User: The target is a nucleotidyltransferase family protein from Rhodothermaceae.

Target sequence: MPTHNSITGMPRLQPEVQHALAFTRQWLQRAYGERLHHLILYGSQARGEAHAESDVDLILVLQGPVDIATELKRLTVLKLELLDRFGRYVSFQPVDVHTFQDTSHPFFRNVHAEGISLL

Starting minibinder: DEELLREFIREMREFRREAEEAEDEEELRELMERFIDFLEEMRDRGFKIGAEAFMLIYEFLTPVQRLLRELRRRRR

Structure prediction before any mutation:
């Protein structure tokens, strides 16, 4: 999985998506601190197949036990802010590090192969 | 616990069915609230979310969130 922090080497992203991702990274770093293990862009955006109305799909990988209900409620605040500021719907899938590393499941294999780390 | 996982699988199938039958934003919001309550109940009973449970959650959340987005756009 690429660990690029620069725009060089990234798939072409619309400006509002780039701004939404930068805002998201800063918000999550503030909210989770050291628990924030990875933030992974996947799906059509990561494959360079996105169009103007494509979703922005993110996997939020957290250290330690993950209570998905709690994280979904917290992330609702961020999702509304992204819609208000950038006009973008961003989907978040919170997952713990150990589950994310389970490559016996095809979904996680695909994410490891095609996902782009935003940290 | 295998019994908890079987219960989780059974309930997630019902949530997915209800999502397919929902006709407006209010029904989906109510479904999401019940889903969050369900996750909290399973957590309180000691259920741990592994890869199989994560995928069931993912398969439910993805279409529900897209439908909520579409219905909110129509309301605006």
């Amino acid at each position: 999985m690429p660990t690029h922090n620069s725009i060089t080497g990234m798939p072409r992203l619309q400006p509002e998506v780039q701004h939404a991702l930068a805002f998201t990274r800063q918000w999550l770093q503030r909210a989770y601190g050291e628990r924030l293990h990875h933030l992974i862009l996947y799906g059509s955006q990561a494959r360079g197949e996105a169009h103007a109305e494509s979703d922005v799909d993110l996997i939020l990988v957290l250290q330690g036990p993950v209570d998905i209900a709690t994280e979904l409620k917290r992330l609702t605040v961020l999702k509304l802010e992204l819609l208000d500021r950038f006009g973008r719907y961003v989907s978040f899938q919170p997952v713990d590090v150990h589950t994310f590393q389970d490559t016996s499941h095809p979904f996680f294999r695909n994410v490891h192969a095609e996902g782009i780390s935003l940290l | 616990d295998e019994e908890l996982l079987r219960e989780f699988i059974r309930e997630m199938r019902e949530f997915r069915r209800e999502a397919e039958e929902a006709e407006d934003e209010e029904e989906l919001r109510e479904l999401m609230e019940r889903f969050i309550d369900f996750l909290e109940e399973m957590r309180d009973r000691g259920f741990k979310i592994g890869a199989e449970a994560f995928m069931l959650i993912y398969e439910f959340l993805t279409p529900v969130q897209r439908l909520l987005r579409e219905l909110r756009r129509r309301r605006r």

Every structure here, and every gain, loss or lack of change in affinity, is a computational estimate rather than a measurement.

What does E40M do to the binder?

Reply: It is expected to reduce affinity. E40, on binder helix 2, forms a salt bridge with target K73, whereas methionine only grazes A69 and K73. Losing the charge pair probably explains the drop, and the starting design remains the baseline.

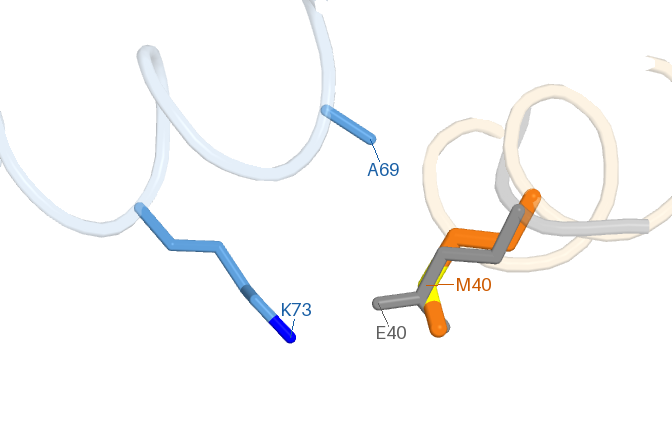
E40M beside target A69 and K73, with the old side chain gray, the new one orange and target residues blue. Throughout, dashed lines are the polar contacts of just the one model drawn; the text goes by what most predictions agree on, which may be fewer bonds.

User: What about L39I+F54M+Y58L?

Reply: This variant is expected to reduce affinity sharply. In the baseline, L39 rests on target A69, while F54 and Y58 on helix 3 both cover target Q93 and F107. Removing two aromatic rings may undermine that patch, but the variant has no reliable modelled pose, so its contacts cannot be read.

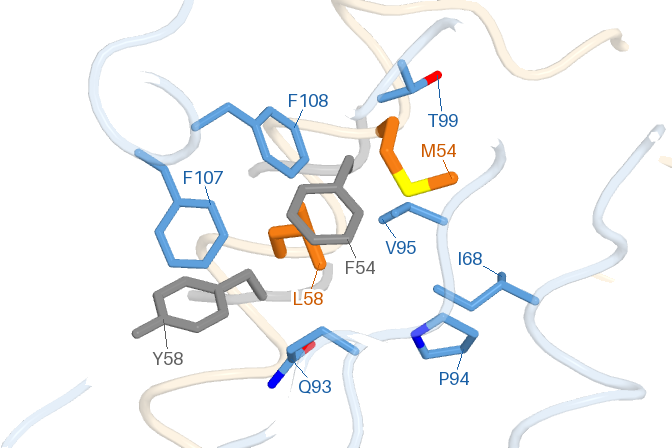
F54M and Y58L with target Q93, V95, F107 and F108.

User: And F15L?

Reply: F15L is expected to enhance affinity and becomes the baseline. Neither residue at this helix 1 position consistently touches the target. Elsewhere, binder F35 gains contact with target L72, and binder L39 with I68, so the smaller side chain may let helix 2 settle differently.

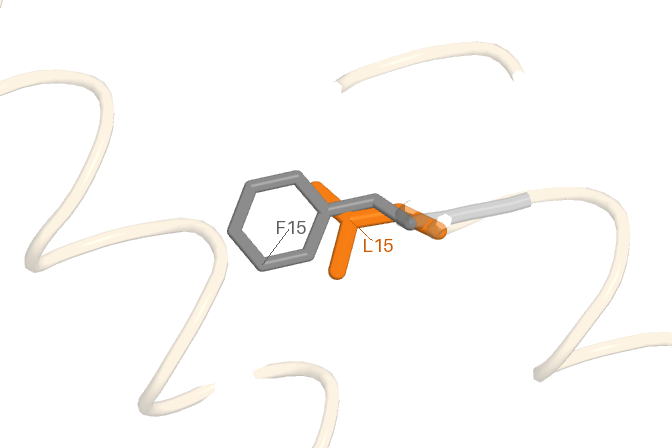
F15L, with no target residue close enough to be drawn.

User: What happens with M55R+L61N?

Reply: The pair is expected to enhance affinity, and both are carried forward. On helix 3, R55 lies against target H105 and F107 as methionine did, while N61 trades leucine's packing on target L72 for light contact with S91 and Q93. Binder A51 now meets F108, and binder E52 and Y58 gain hydrogen bonds to target H105 and D57, though L39 leaves I68. The added polar contacts may help, but neither substitution can be credited alone.

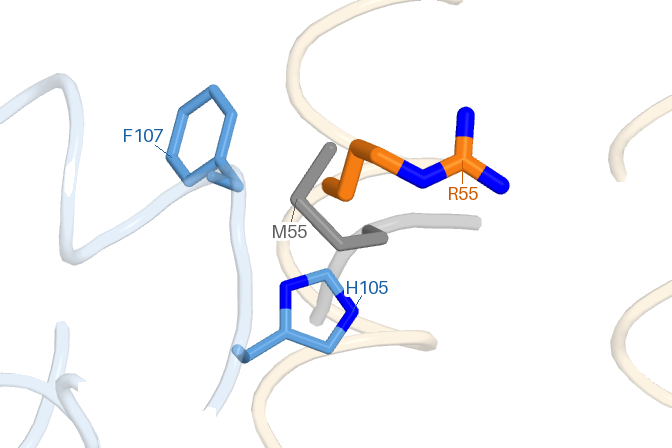
M55R beside target H105 and F107.

User: How does A51P fare?

Reply: It is expected to reduce affinity. A51, on helix 3, sits against target H105 and F108, and proline adds T99 and D102. Extra contacts do not explain a loss; the rigid ring may fit poorly or disturb the backbone.

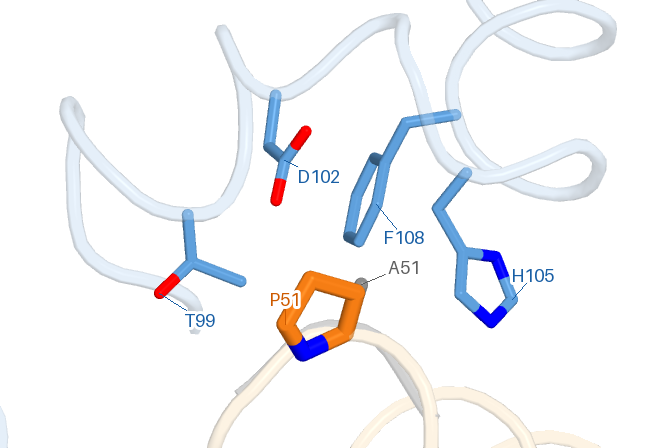
A51P among target T99, D102, H105 and F108.

User: What about E52Y+R55L+R72M?

Reply: Together they are expected to reduce affinity greatly. Y52 loses glutamate's hydrogen bond to target H105, and L55 keeps F107 but loses H105. Farther along helix 3, M72 still touches target Y89 but gives up arginine's hydrogen bond to it and contact with L83. Loosening two patches at once is a plausible cause.

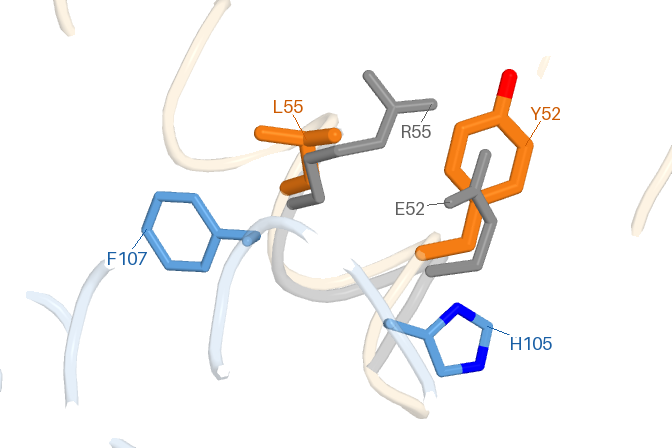
R55L and E52Y beside target H105 and F107.

User: And Q65K?

Reply: Q65K is expected to reduce affinity. On helix 3, glutamine rests on target D55 and S91; lysine keeps D55, exchanges S91 for Y89 and forms a salt bridge with D57. That bridge may not repay the cost of stripping water from the charges.

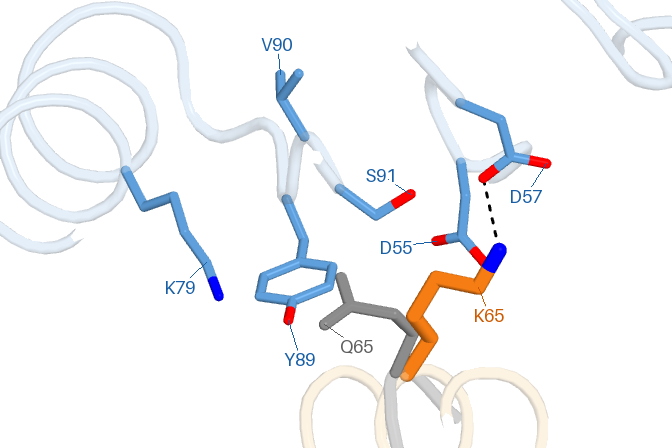
Q65K near target D55, D57, Y89 and S91.

User: What does R43K+I57F do?

Reply: It is expected to reduce affinity substantially. Baseline R43, on helix 2, forms a salt bridge with target D67, and I57, on helix 3, just reaches I68 and Q93. Lysine could weaken the bridge or phenylalanine could crowd the interface, but without a dependable pose both remain guesses.

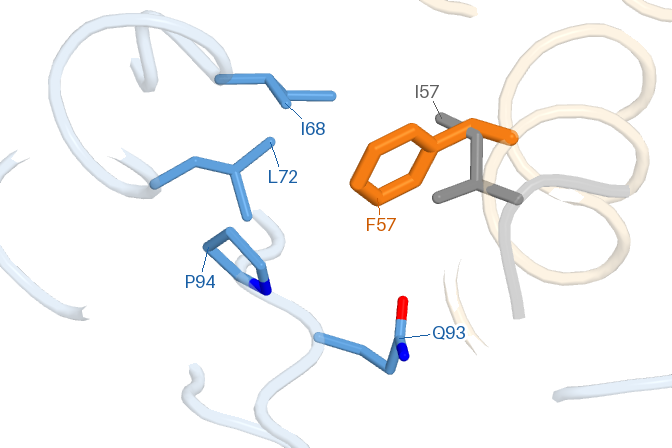
I57F near target I68, L72, Q93 and P94.

User: What about R55V+T62V+Q65T?

Reply: These helix 3 substitutions are expected to enhance affinity, and all join the baseline. V55 retains target H105 and F107. V62 brushes D57, S91 and Q93, where threonine had no lasting contact, and T65 keeps target D55 while exchanging S91 for Y89. Binder I57 now packs against I68, although E52 loses its hydrogen bond to H105 and R72 leaves L83. Compact side chains may seat the helix better, but their separate contributions are unknown.

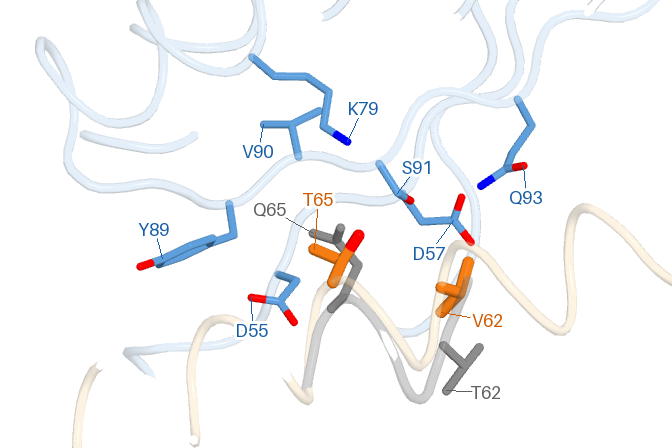
Q65T and T62V near target D55, D57, Y89, S91 and Q93.

User: How does F54Q compare?

Reply: It is expected to reduce affinity steeply. F54 nestles among target Q93, V95, F107 and F108. Glutamine gains hydrogen bonds to Q93 and the P94 backbone but loses F107, and binder Y58 lets go of target D57. Hydrogen bonds apparently cannot replace a ring in this largely hydrophobic site.

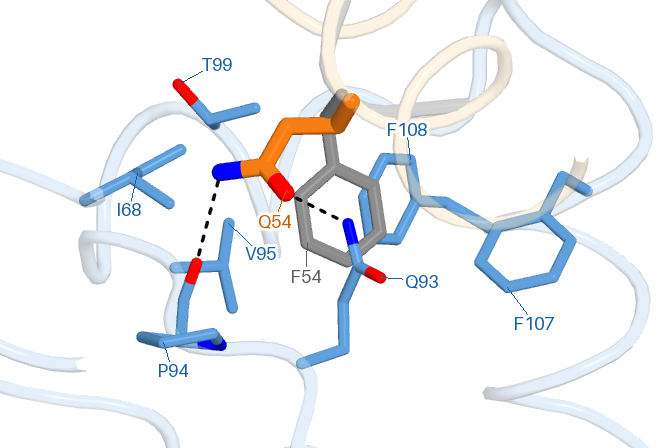
F54Q among target Q93, P94, V95, F107 and F108.

User: And A51P+R75A?

Reply: This pair is expected to reduce affinity markedly. Proline again adds target T99 and D102. Position 75, late in helix 3, has no persistent target contact with either residue, though binder R72 loses its hydrogen bond to Y89. The drop exceeds that for A51P alone, but the baseline has changed, so R75A need not be the reason.

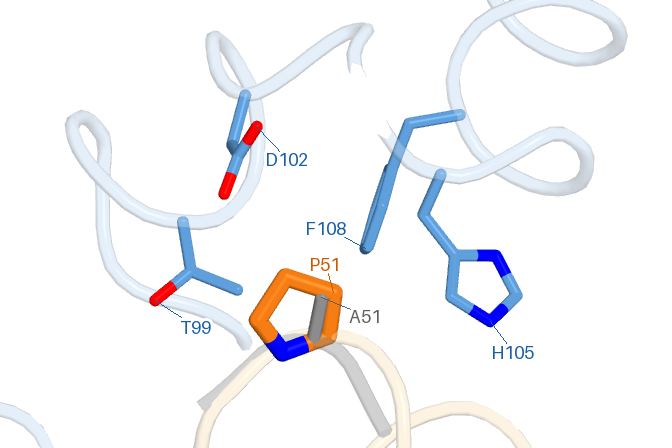
A51P with target T99, D102, H105 and F108.

User: What about I49V+A51P+V62T?

Reply: The variant is expected to reduce affinity. V49, in the loop before helix 3, keeps isoleucine's contact with target I68, and T62 grazes the same residues as valine. P51 adds T99, while binder V55 loses H105. Proline is a plausible culprit, given its result alone.

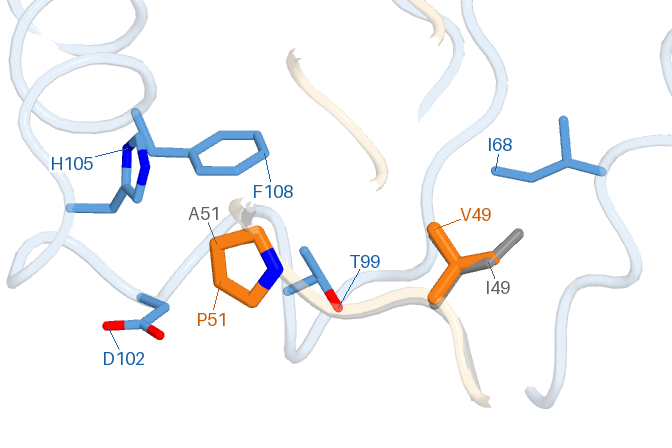
A51P and I49V near target I68, T99, H105 and F108.

User: What happens with E40Y+Y58H+L68W?

Reply: They are expected to reduce affinity considerably. Y40 replaces the salt bridge to target K73 with packing and a hydrogen bond to T70. H58 hydrogen-bonds to target Y42 instead of D57. On helix 3, W68 extends beyond leucine's partner Y89 to K79, L80 and L83, while binder T65 loses contact with Y89 and R72 its hydrogen bond there. The lost polar pairings may outweigh the added surface.

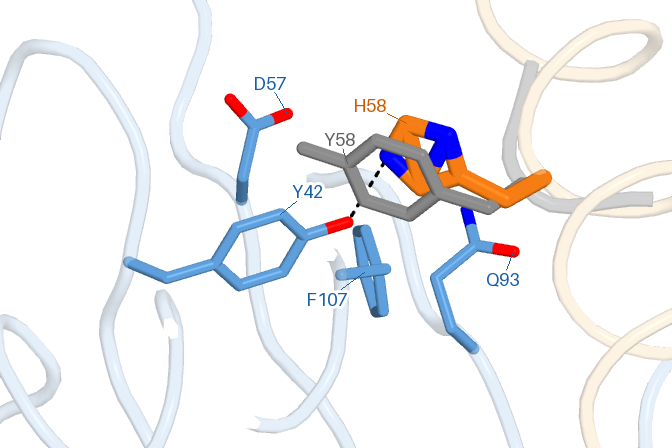
Y58H near target Y42, D57, Q93 and F107.

User: And I49V+R76Q?

Reply: Affinity is expected to stay about the same, so the baseline stands. V49 still rests on target I68, and the binder's terminal residue makes no steady contact as arginine or glutamine. Binder V55 loses H105, apparently at little cost.

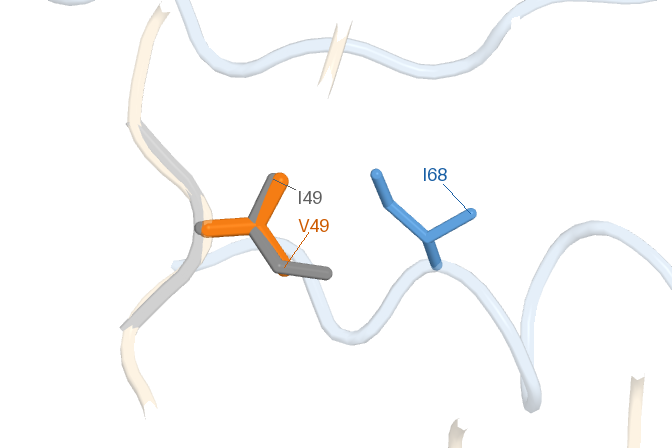
I49V beside target I68.

User: What about I49V+A51G?

Reply: This combination is expected to reduce affinity strongly. V49 keeps target I68, but glycine only skims T99, H105 and F108. Since I49V is tolerated alongside R76Q, glycine is the likelier cause: it removes alanine's packing methyl group and may loosen the helix.

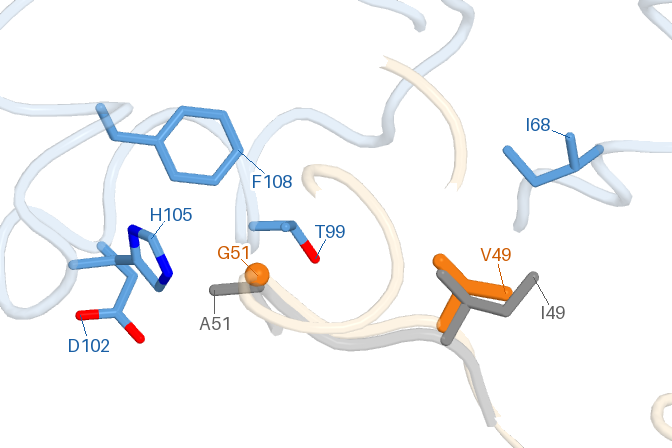
A51G and I49V near target I68, T99, H105 and F108.

User: How does L39H+R43K fare?

Reply: It is expected to reduce affinity by a wide margin. H39 keeps target A69 and adds a hydrogen bond to D67, while K43 retains the D67 salt bridge but loses arginine's packing. Binder I36 also loses L72, E40 its bridge to K73, and V55 its contact with H105, suggesting that the binder sits less snugly.

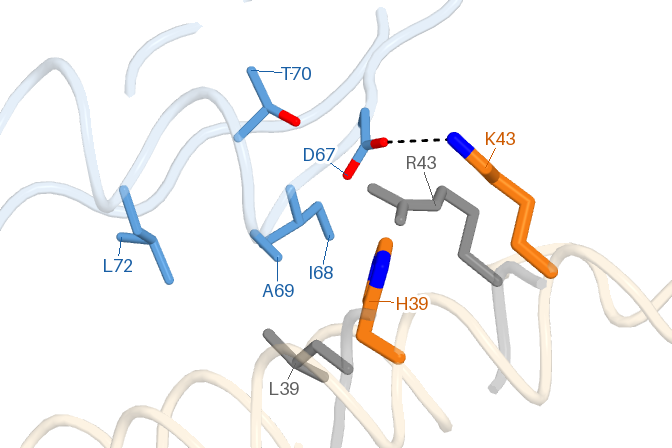
L39H and R43K near target D67, I68, A69 and T70.

User: Which design comes out best?

Reply: The baseline carrying F15L+M55V+L61N+T62V+Q65T, which is predicted to bind far better than the starting design, with a confidently modelled interface.

Its sequence: DEELLREFIREMRELRREAEEAEDEEELRELMERFIDFLEEMRDRGFKIGAEAFVLIYEFNVPVTRLLRELRRRRR

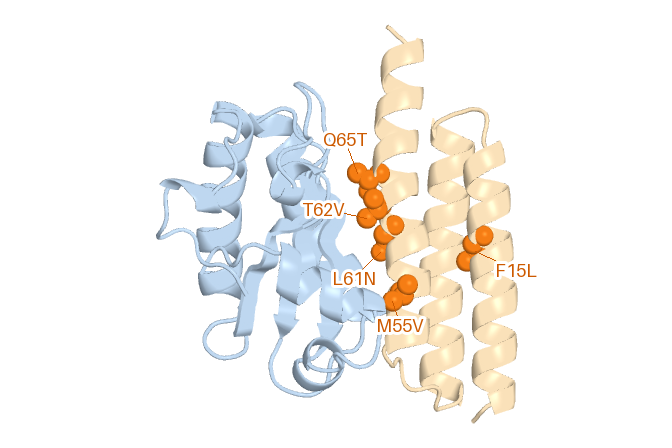
The final complex, with the target pale blue, the binder pale orange and side chains that differ from the start as orange spheres.

User: What does this target want from a binder?

Reply: The predictions favor an aromatic center on helix 3: F54 against target V95, F107 and F108, and Y58 against F107 with a hydrogen bond to D57. Around it they favor a small A51 and, as a group, compact V55, V62 and T65. Binder N61 hydrogen-bonds to target Q93 in the best design.

Hydrophobic binder residues F35, I36, L39, I49 and I57 cover the target helix bearing I68, A69 and L72, and leucine is favored over phenylalanine at position 15, away from the interface. Binder E40, R43, R69 and R73 pair with target K73, D67, D55 and E53 respectively, although the last two are never varied. Binder L68 and R72 hold target Y89.

The predictions argue against proline or probably glycine at binder position 51, glutamine at 54, lysine at 65 and removing the charge at 40. Both variants containing R43K also fare much worse, though it never appears alone. Added contacts are not favored when they displace the existing aromatic packing and charge pairs.